Designing a minibinder against cysteine protease YraA

Target, cysteine protease YraA: MSKKVIVPLAEGFEEIEALSIVDILRRAGIEVVMAGLESLHVKGAHGVTVVADALLKELDGNRFDMIALPGGLPGATNLAADQNVQALLKAFDAKGKAIAAICAAPYALKTAGVLKNTYTCYPGFQAKIGAEGYTANAKVIKEGNVTTSQGPSTAMLFALSLVEELCSKNVADALAKDLLIVS

Starting binder: GNEPKPLFSPKQLEAFFEIDFKMVLAKAEEEAKEGKLGKTLEEGKEEAVKEFLEDNAKLLKAMKEHQKERAKQ

Here is the predicted structure of the unmutated complex.
């Protein structure tokens, strides 16, 4: 029963968000694949280069339970523009599989037509994504198969909500304790 | 001074606008090619550019307001 997650990494990704997702989910026993869009060497928005586990185009999305998008500029925009990311988002939504996005990355969900009525994002980006349904004061929002969150300071809570979805509340709560995360 | 630094650098915003503009134009071209809106390609692009500018002006305004609110805290 281990779950599998794709974390697509685009040039300009937000390092705190991406690594919080990868680190925390892996601590929960979730198989996380960091997938570079065009290269295995992906430079973040603040100059941290990560070596991805695979190229996104080489992955079979049918073998995964969730796709989780970190934000960042231009990282989130590159995710929105990438045809492979867009196709995966649509396929996951069509199958009711889990989709998650943080910061500016909900823009990529809007672009794919998979964003639900209620969501959050980095403050300001609702102007691009749609002010209707935007929730300013929620750190993490789940509606249907889609989870959204605000940005770097909410990244660990966001990751814990994904652990709760894929594993259990008990696993997420135990991790929050071990990581000294206060909600 | 007293003003909080923006979360996104000018270089990050430049990259965002460049990619977003290309995406907006590509969408306008696709819609015009389909003929569903009763618009010429040029009319569709003009509307897309206007929307791009309006939406991004709102984005920048909202980001400035968020910065101001943080500075009060």
């Amino acid at each position: 029963m281990s779950k599998k997650v794709i974390v697509p990494l685009a040039e300009g990704f937000e390092e705190i968000e991406a690594l919080s997702i990868v680190d925390i989910l892996r601590r929960a026993g979730i198989e996380v694949v960091m997938a570079g869009l065009e290269s295995l060497h992906v430079k973040g928005a603040h100059g941290v280069t990560v070596v991805a586990d695979a190229l996104l185009k080489e992955l079979d999305g049918n073998r995964f339970d969730m796709i989780a998008l970190p934000g960042g500029l231009p990282g989130a925009t590159n995710l929105a523009a990438d045809q492979n990311v867009q196709a995966l988002l649509k396929a996951f939504d069509a199958k009711g599989k889990a989709i998650a996005a943080i910061c500016a990355a909900p823009y990529a969900l809007k672009t794919a037509g998979v964003l639900k009525n209620t969501y959050t994002c980095y403050p300001g980006f609702q102007a691009k994504i749609g002010a209707e349904g935007y929730t300013a004061n929620a750190k993490v929002i789940k509606e249907g198969n889609v989870t959204t969150s605000q940005g770097p300071s909410t990244a660990m809570l966001f990751a814990l909500s994904l652990v709760e979805e894929l594993c259990s509340k008990n696993v997420a709560d135990a991790l929050a304790k071990d990581l000294l995360i206060v909600s | 001074g007293n003003e909080p630094k923006p979360l996104f650098s000018p270089k990050q915003l430049e990259a965002f606008f460049e990619i977003d503009f290309k995406m907006v134009l590509a969408k306008a071209e696709e819609e015009a090619k389909e003929g569903k809106l009763g618009k010429t390609l040029e009319e569709g692009k003009e509307e897309a550019v206007k929307e791009f500018l309006e939406d991004n002006a709102k984005l920048l305004k909202a980001m400035k307001e968020h910065q101001k609110e943080r500075a009060k805290q």

All structures and outcomes here are computed predictions, and none is a laboratory measurement.

1. Q: In the starting binder, Gln12 hydrogen-bonds to the backbone of target Leu73, Ala15 touches Pro74, Phe16 meets Leu73, Thr77, Tyr107, Phe125 and Lys128, and Lys58 grazes Ala127. What do Q12W, A15I, F16T and K58W do? A: The variant is predicted to bind far more weakly, with no reliable placement on the target. Threonine probably cannot cover the broad patch that phenylalanine does, though any of the changes could contribute.

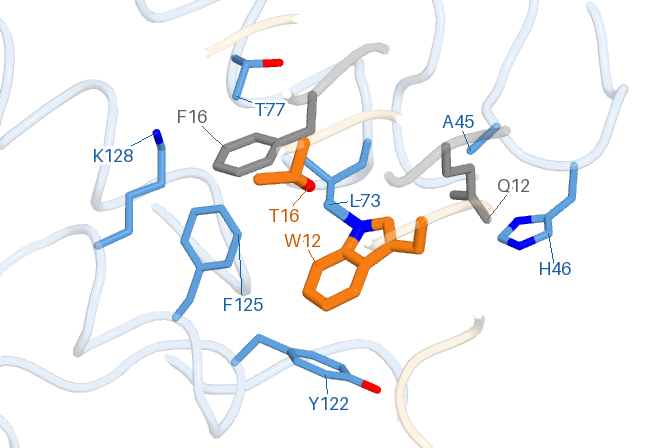
F16T and Q12W near target Leu73, Thr77 and Phe125, with old side chains gray, new ones orange and target residues blue. Throughout, dashed lines are the polar contacts of just the one model drawn; the description keeps to bonds found in a majority of the models.

2. Q: Besides Gln12's bond to target Leu73, the binder has Asp55 brushing Ala127 and Lys128, Asn56 against Lys128, and His66 against Pro123. How do Q12L, D55F, N56W and H66I fare? A: The modelled interface deteriorates sharply, leaving the binding position uncertain. Leucine cannot make glutamine's hydrogen bond, and large aromatics may suit the target's charged lysine poorly.

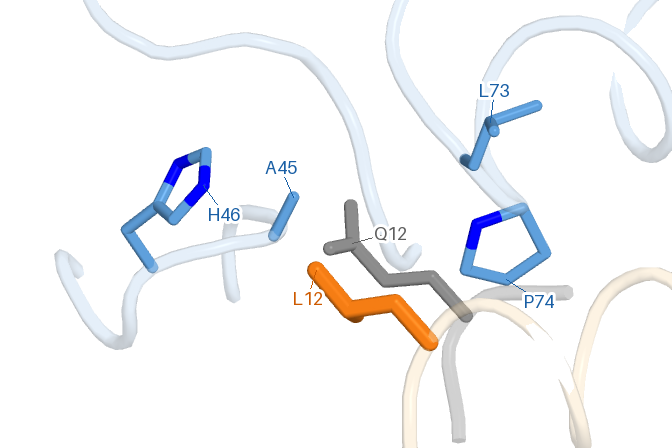
Q12L beside target Ala45, His46, Leu73 and Pro74.

3. Q: Binder Leu7, in a loop, rests on target Tyr122, and Ile19, in the first helix, on Thr77. What follows from L7M and I19N? A: They are predicted to weaken binding. Met7 additionally reaches target Pro152, Asn19 hydrogen-bonds to Thr77 and Asn78, and Gln12's bond moves to the backbone of target Ala45. The new hydrogen bonds may not repay the cost of taking asparagine out of water.

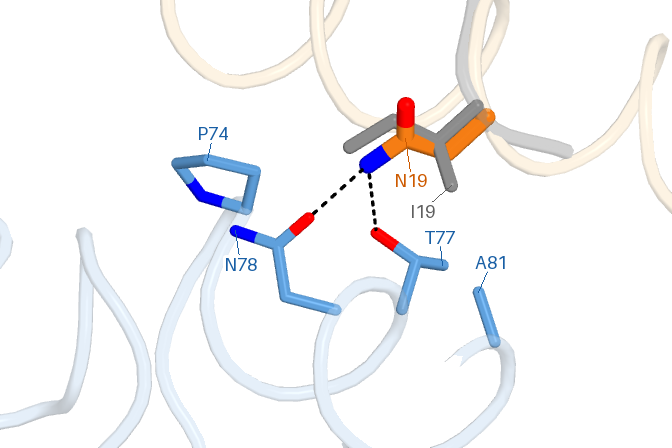
I19N beside target Pro74, Thr77 and Asn78.

4. Q: The binder's loop residue Phe8 sits among target Leu73, Tyr122 and Phe125, while Met23 lies on Ala80 and Ala81. What happens with F8W and M23Y? A: Predicted binding is much weaker, and no dependable arrangement emerges. Both replacements are bulkier, so crowding at either site is plausible.

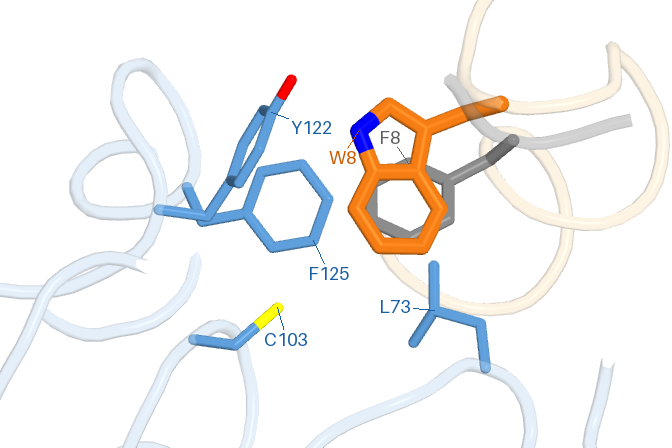
F8W among target Leu73, Cys103, Tyr122 and Phe125.

5. Q: Binder Asp20 hydrogen-bonds to target Tyr107 and forms a salt bridge with Lys128. What if D20N joins A15V by target Pro74, M23F by Ala80 and Ala81, and D55N near Ala127 and Lys128? A: The modelled interface deteriorates greatly, and its contacts cannot be assigned. Removing two negative charges near the target's lysine is one likely cause, and a rigid ring at binder position 23 is another.

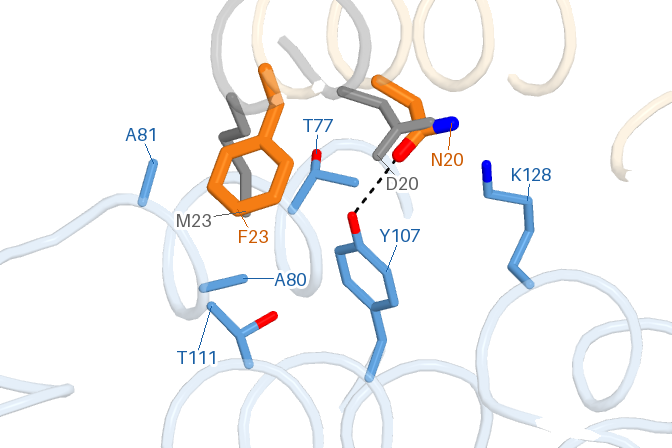
M23F and D20N near target Ala80, Ala81, Tyr107 and Lys128.

6. Q: Binder Leu13 and Lys58 skim target Leu73 and Ala127 respectively, Met23 covers Ala80 and Ala81, and Ala62 faces Gly124. What comes of L13I, M23P, K58I and A62L? A: This set is predicted to weaken binding severely, with no clear docking position. Proline lacks a backbone hydrogen-bond donor and may disrupt the first helix, while leucine may crowd the target's glycine.

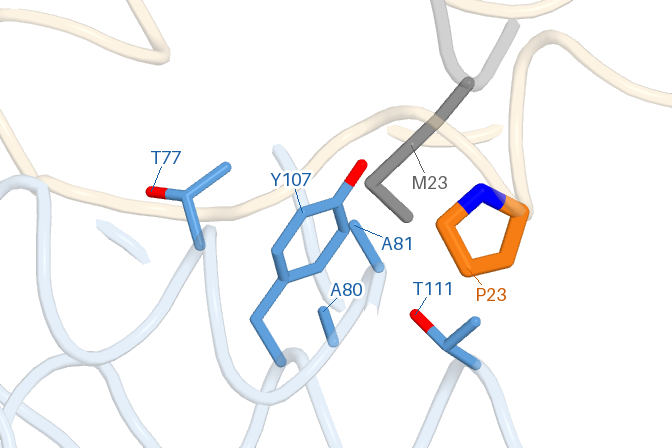
M23P, overlaid on the earlier design's pose, near target Ala80, Ala81 and Tyr107.

7. Q: Still in the starting binder, Leu7 touches target Tyr122, and His66, in the second helix, touches Pro123. What do L7F and H66Y do? A: The variant is predicted to bind more tightly and becomes the current lead. Phe7 spans target Tyr122 and Pro152, Tyr66 stays on Pro123, and binder Met63 gains contact with Gly124 and Phe125. Aromatic rings often fit well against tyrosine and proline, which may explain the gain.

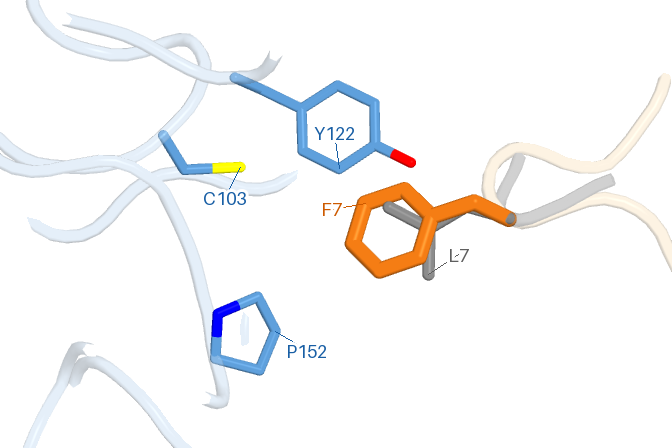
L7F beside target Cys103, Tyr122 and Pro152.

8. Q: Binder Phe21 has no consistent target partner, and Tyr66 leans on target Pro123. How do F21L and Y66H fare? A: Predicted binding is about the same, so the current lead stays. His66 keeps the proline contact, binder Met63 loses its contacts, and Gln12's bond shifts to target Ala45. This suggests that Phe7 matters more than Tyr66 in the previous gain, although F21L clouds the comparison.

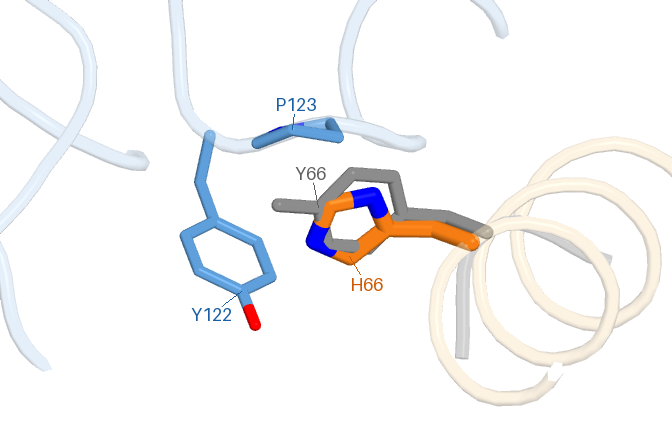
Y66H beside target Tyr122 and Pro123.

9. Q: In the binder's first helix, Ala15 meets target Pro74 and Lys27 makes no lasting contact. What follows from A15Q and K27Q? A: The modelled interface holds level, and the variant is not kept. Gln15 still touches Pro74, and binder Asp20 now also rests against target Tyr107. Position 15 appears to have room for a longer polar side chain.

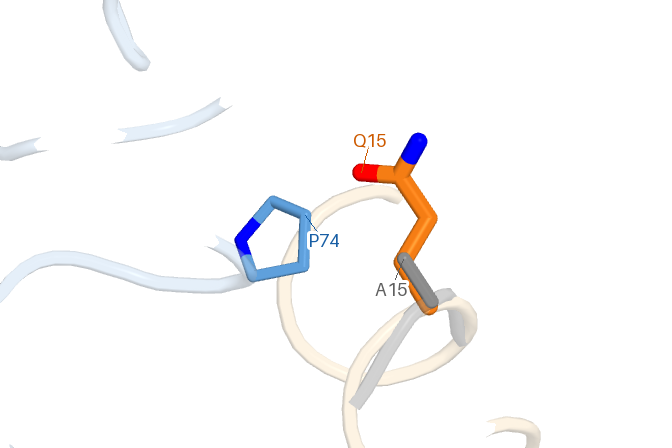
A15Q beside target Pro74.

10. Q: Binder Asn56 lies against target Lys128, and Tyr66 against Pro123. What happens with N56D and Y66F? A: The variant is predicted to bind much more weakly and cannot be placed reliably. The known contacts do not explain this, since an acid beside lysine looks attractive. Repulsion from binder Asp20 and Asp55, near the same lysine, is one possibility.

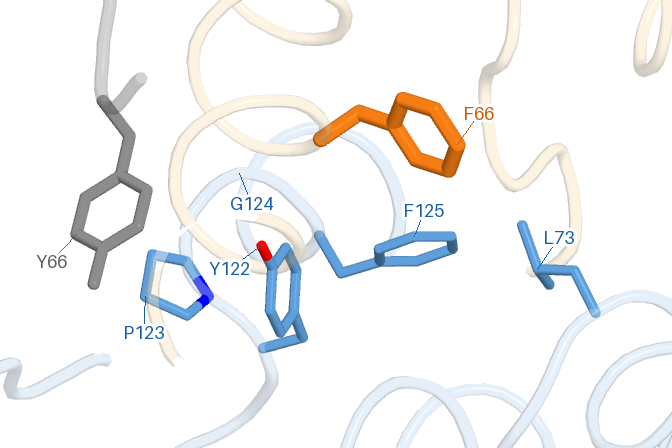
Y66F, overlaid on the earlier design's pose, near target Tyr122 and Pro123.

11. Q: Binder Phe7 and Phe8 together cover target Leu73, Tyr122, Phe125 and Pro152, Leu59 meets Gly124, Phe125 and Lys128, and Arg70 grazes Tyr122. What comes of F7L, F8L, L59V and R70E? A: Predicted binding falls steeply, and the binder's position is unresolved. Shrinking three hydrophobic side chains together probably leaves gaps around the target's aromatic rings.

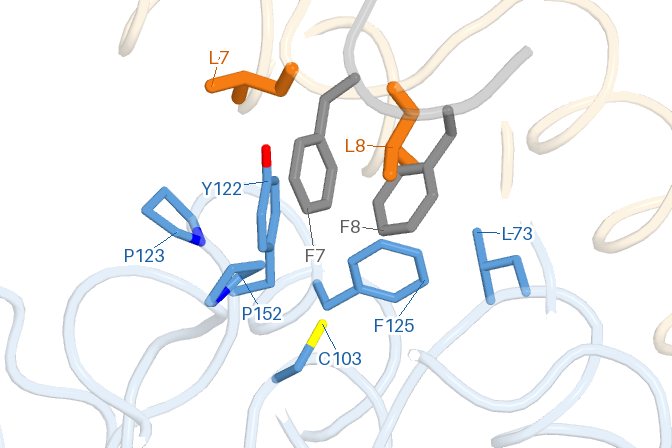
F8L and F7L near target Leu73, Tyr122, Phe125 and Pro152.

12. Q: Binder Ile19 touches target Thr77, Asp55 skims Ala127 and Lys128, and Leu59 and Met63 share Gly124 and Phe125. What do I19V, D55E, L59I and M63A do? A: The modelled interface deteriorates markedly, with no trustworthy contacts to inspect. Although most of these changes are conservative, shorter or differently branched side chains may together spoil a close fit.

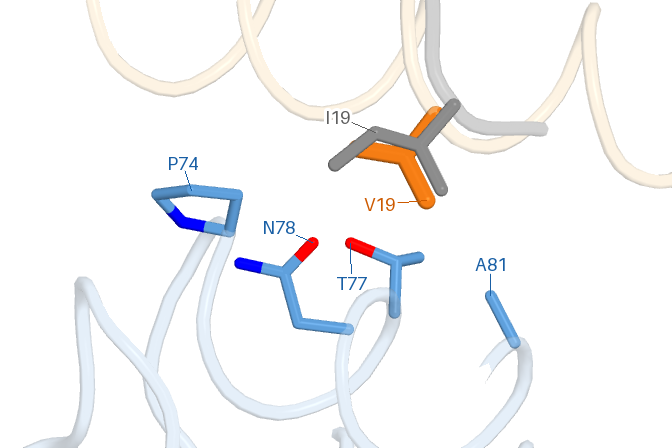
I19V beside target Pro74, Thr77, Asn78 and Ala81.

13. Q: Binder Phe16 contacts target Leu73, Thr77, Phe125 and Lys128, Lys58 brushes Ala127, and the binder's Lys27 and Glu51 lack regular target partners. How do F16M, K27Q, E51K and K58A fare? A: They are predicted to strengthen binding, and all enter the current lead. Met16 keeps the old contacts except Lys128, while binder Met23 reaches target Tyr107 and Thr111, and Asp20 rests against Tyr107. Flexible methionine may let the first helix settle better, but its effect is not isolated.

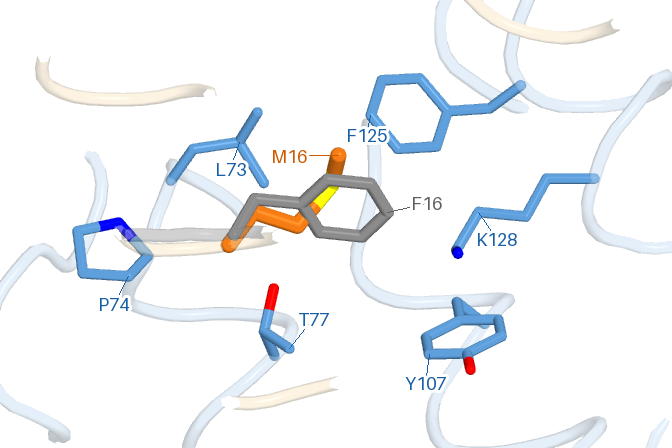
F16M among target Leu73, Thr77, Phe125 and Lys128.

14. Q: Glu46 and Phe52, in the binder's second helix, make no sustained contact with the target. What follows from E46A and F52M? A: The modelled interface improves, and both changes pass into the current lead. Neither new residue engages the target steadily, and binder Asp20 and Met23 lose their packing against target Tyr107 and Thr111 respectively. Contacts do not explain the gain, which might arise from the binder's own fold.

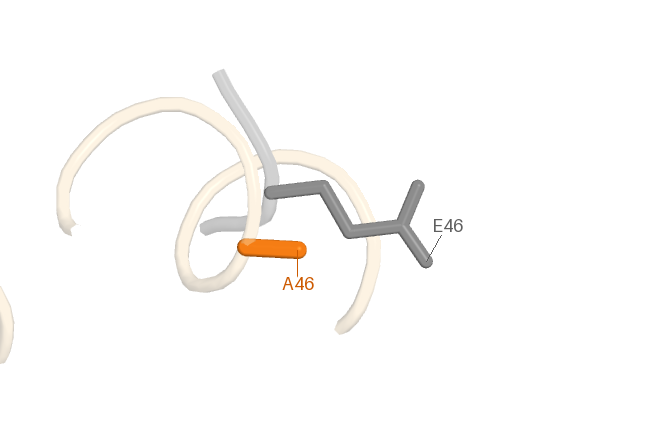
E46A, with no target residue near enough to draw.

15. Q: Binder Ala15 touches target Pro74, and Met63 lies over Gly124 and Phe125. What happens with A15Q and M63L? A: Predicted binding hardly moves, and the current lead stands. Gln15 retains Pro74, binder Leu63 and Tyr66 pick up target Tyr122, and Leu59 loses Gly124. The gained and lost contacts may roughly cancel.

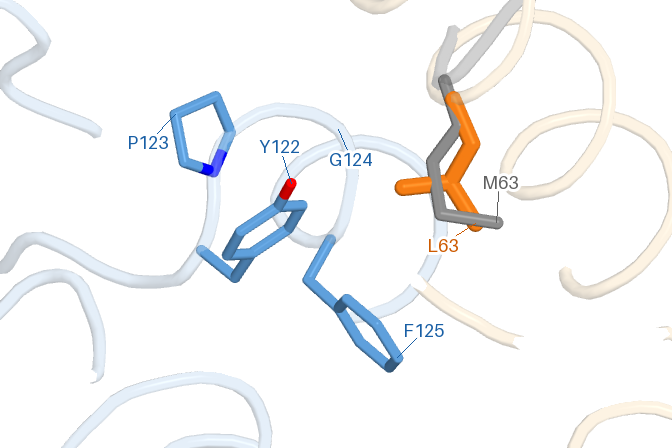
M63L beside target Tyr122, Pro123, Gly124 and Phe125.

16. Q: Binder Met23 meets target Ala80, Ala81 and Tyr107, Ala58 grazes Ala127, Leu59 covers Gly124, Phe125 and Lys128, and Ala62 faces Gly124. What comes of M23H, A58G, L59E and A62G? A: The variant is predicted to bind far more weakly, with no settled orientation. Glutamate would put a charge against the target's phenylalanine, and two glycines may loosen the second helix.

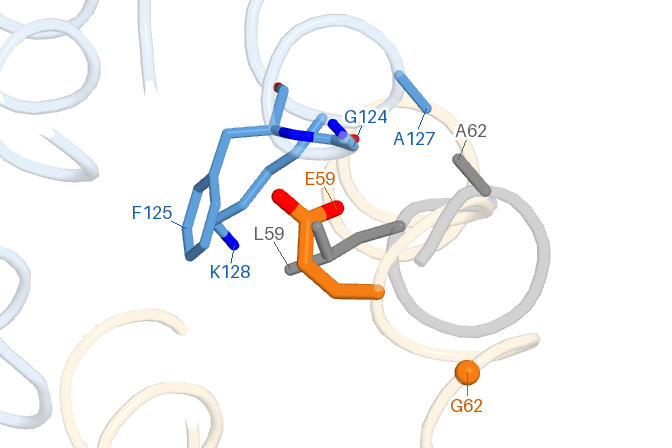
L59E and A62G, overlaid on the earlier design's pose, near target Gly124, Phe125 and Lys128.

17. Q: Binder Phe7 spans target Tyr122 and Pro152, Gln12 bonds to the Leu73 backbone, and Leu59 and Ala62 sit on the loop around Gly124. What do F7N, Q12M, L59M and A62I do? A: They are predicted to weaken binding and are not kept. Asn7 hydrogen-bonds to target Tyr122 but loses Pro152, and Met12 touches Ala45, His46 and Leu73 without the backbone bond. Binder Met59 and Ile62 keep their partners, while Met23 loses target Tyr107. Losing the aromatic ring and glutamine's bond may outweigh the new contacts.

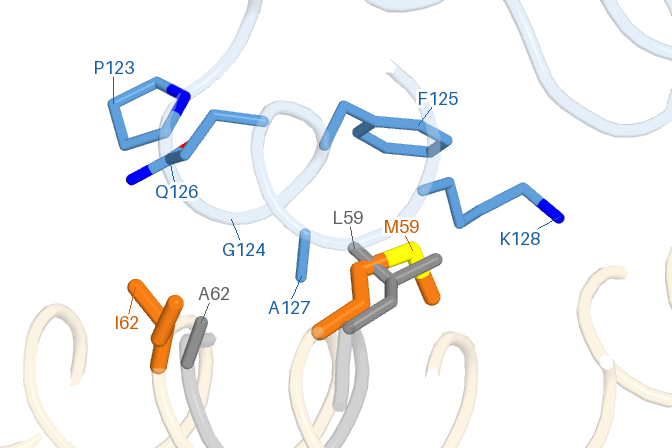
L59M and A62I beside target Gly124, Phe125 and Lys128.

The best design is variant 14, carrying L7F, F16M, K27Q, E46A, E51K, F52M, K58A and H66Y. It is predicted to bind far more tightly than the starting binder, and its interface is modelled with confidence.

Final binder: GNEPKPFFSPKQLEAMFEIDFKMVLAQAEEEAKEGKLGKTLEEGKAEAVKKMLEDNAALLKAMKEYQKERAKQ

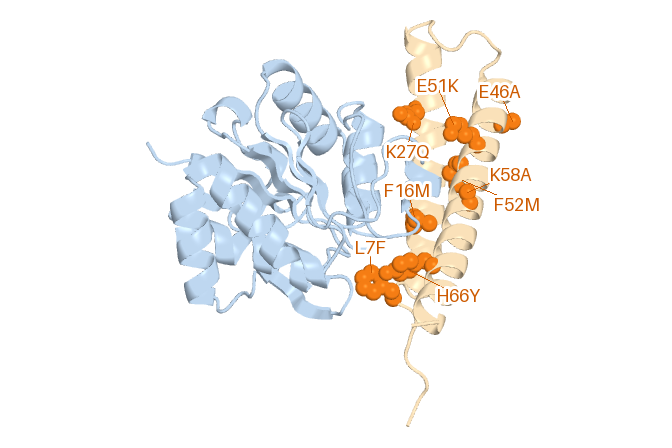
The final complex, with the target pale blue, the binder pale orange and side chains that differ from the start as orange spheres.

The predictions favor a binder that fits hydrophobic side chains around target Leu73 and the loop from Tyr122 to Phe125. In the binder, that means phenylalanines at 7 and 8, leucine at 59, a small alanine at 62, methionine or leucine at 63, and tyrosine or histidine at 66. Along the first helix, they favor Met16 and Ile19 against target Thr77, and flexible Met23 over target Ala80, Ala81 and Tyr107. Binder position 15 accepts alanine or glutamine.

The favored polar contacts are specific: binder Gln12 bonds to the target's Leu73 backbone, and Asp20 to Tyr107 and Lys128. In the final model, binder Asn56 also hydrogen-bonds to that lysine, with Asp55 alongside.

The predictions disfavor variants with rings or proline at binder position 23, bulky residues at 62, polar residues at 7, 16, 19 or 59, or replacements for Phe8, Gln12, Asp20 or Asn56. Because every variant combines changes, these preferences for single positions remain inferences.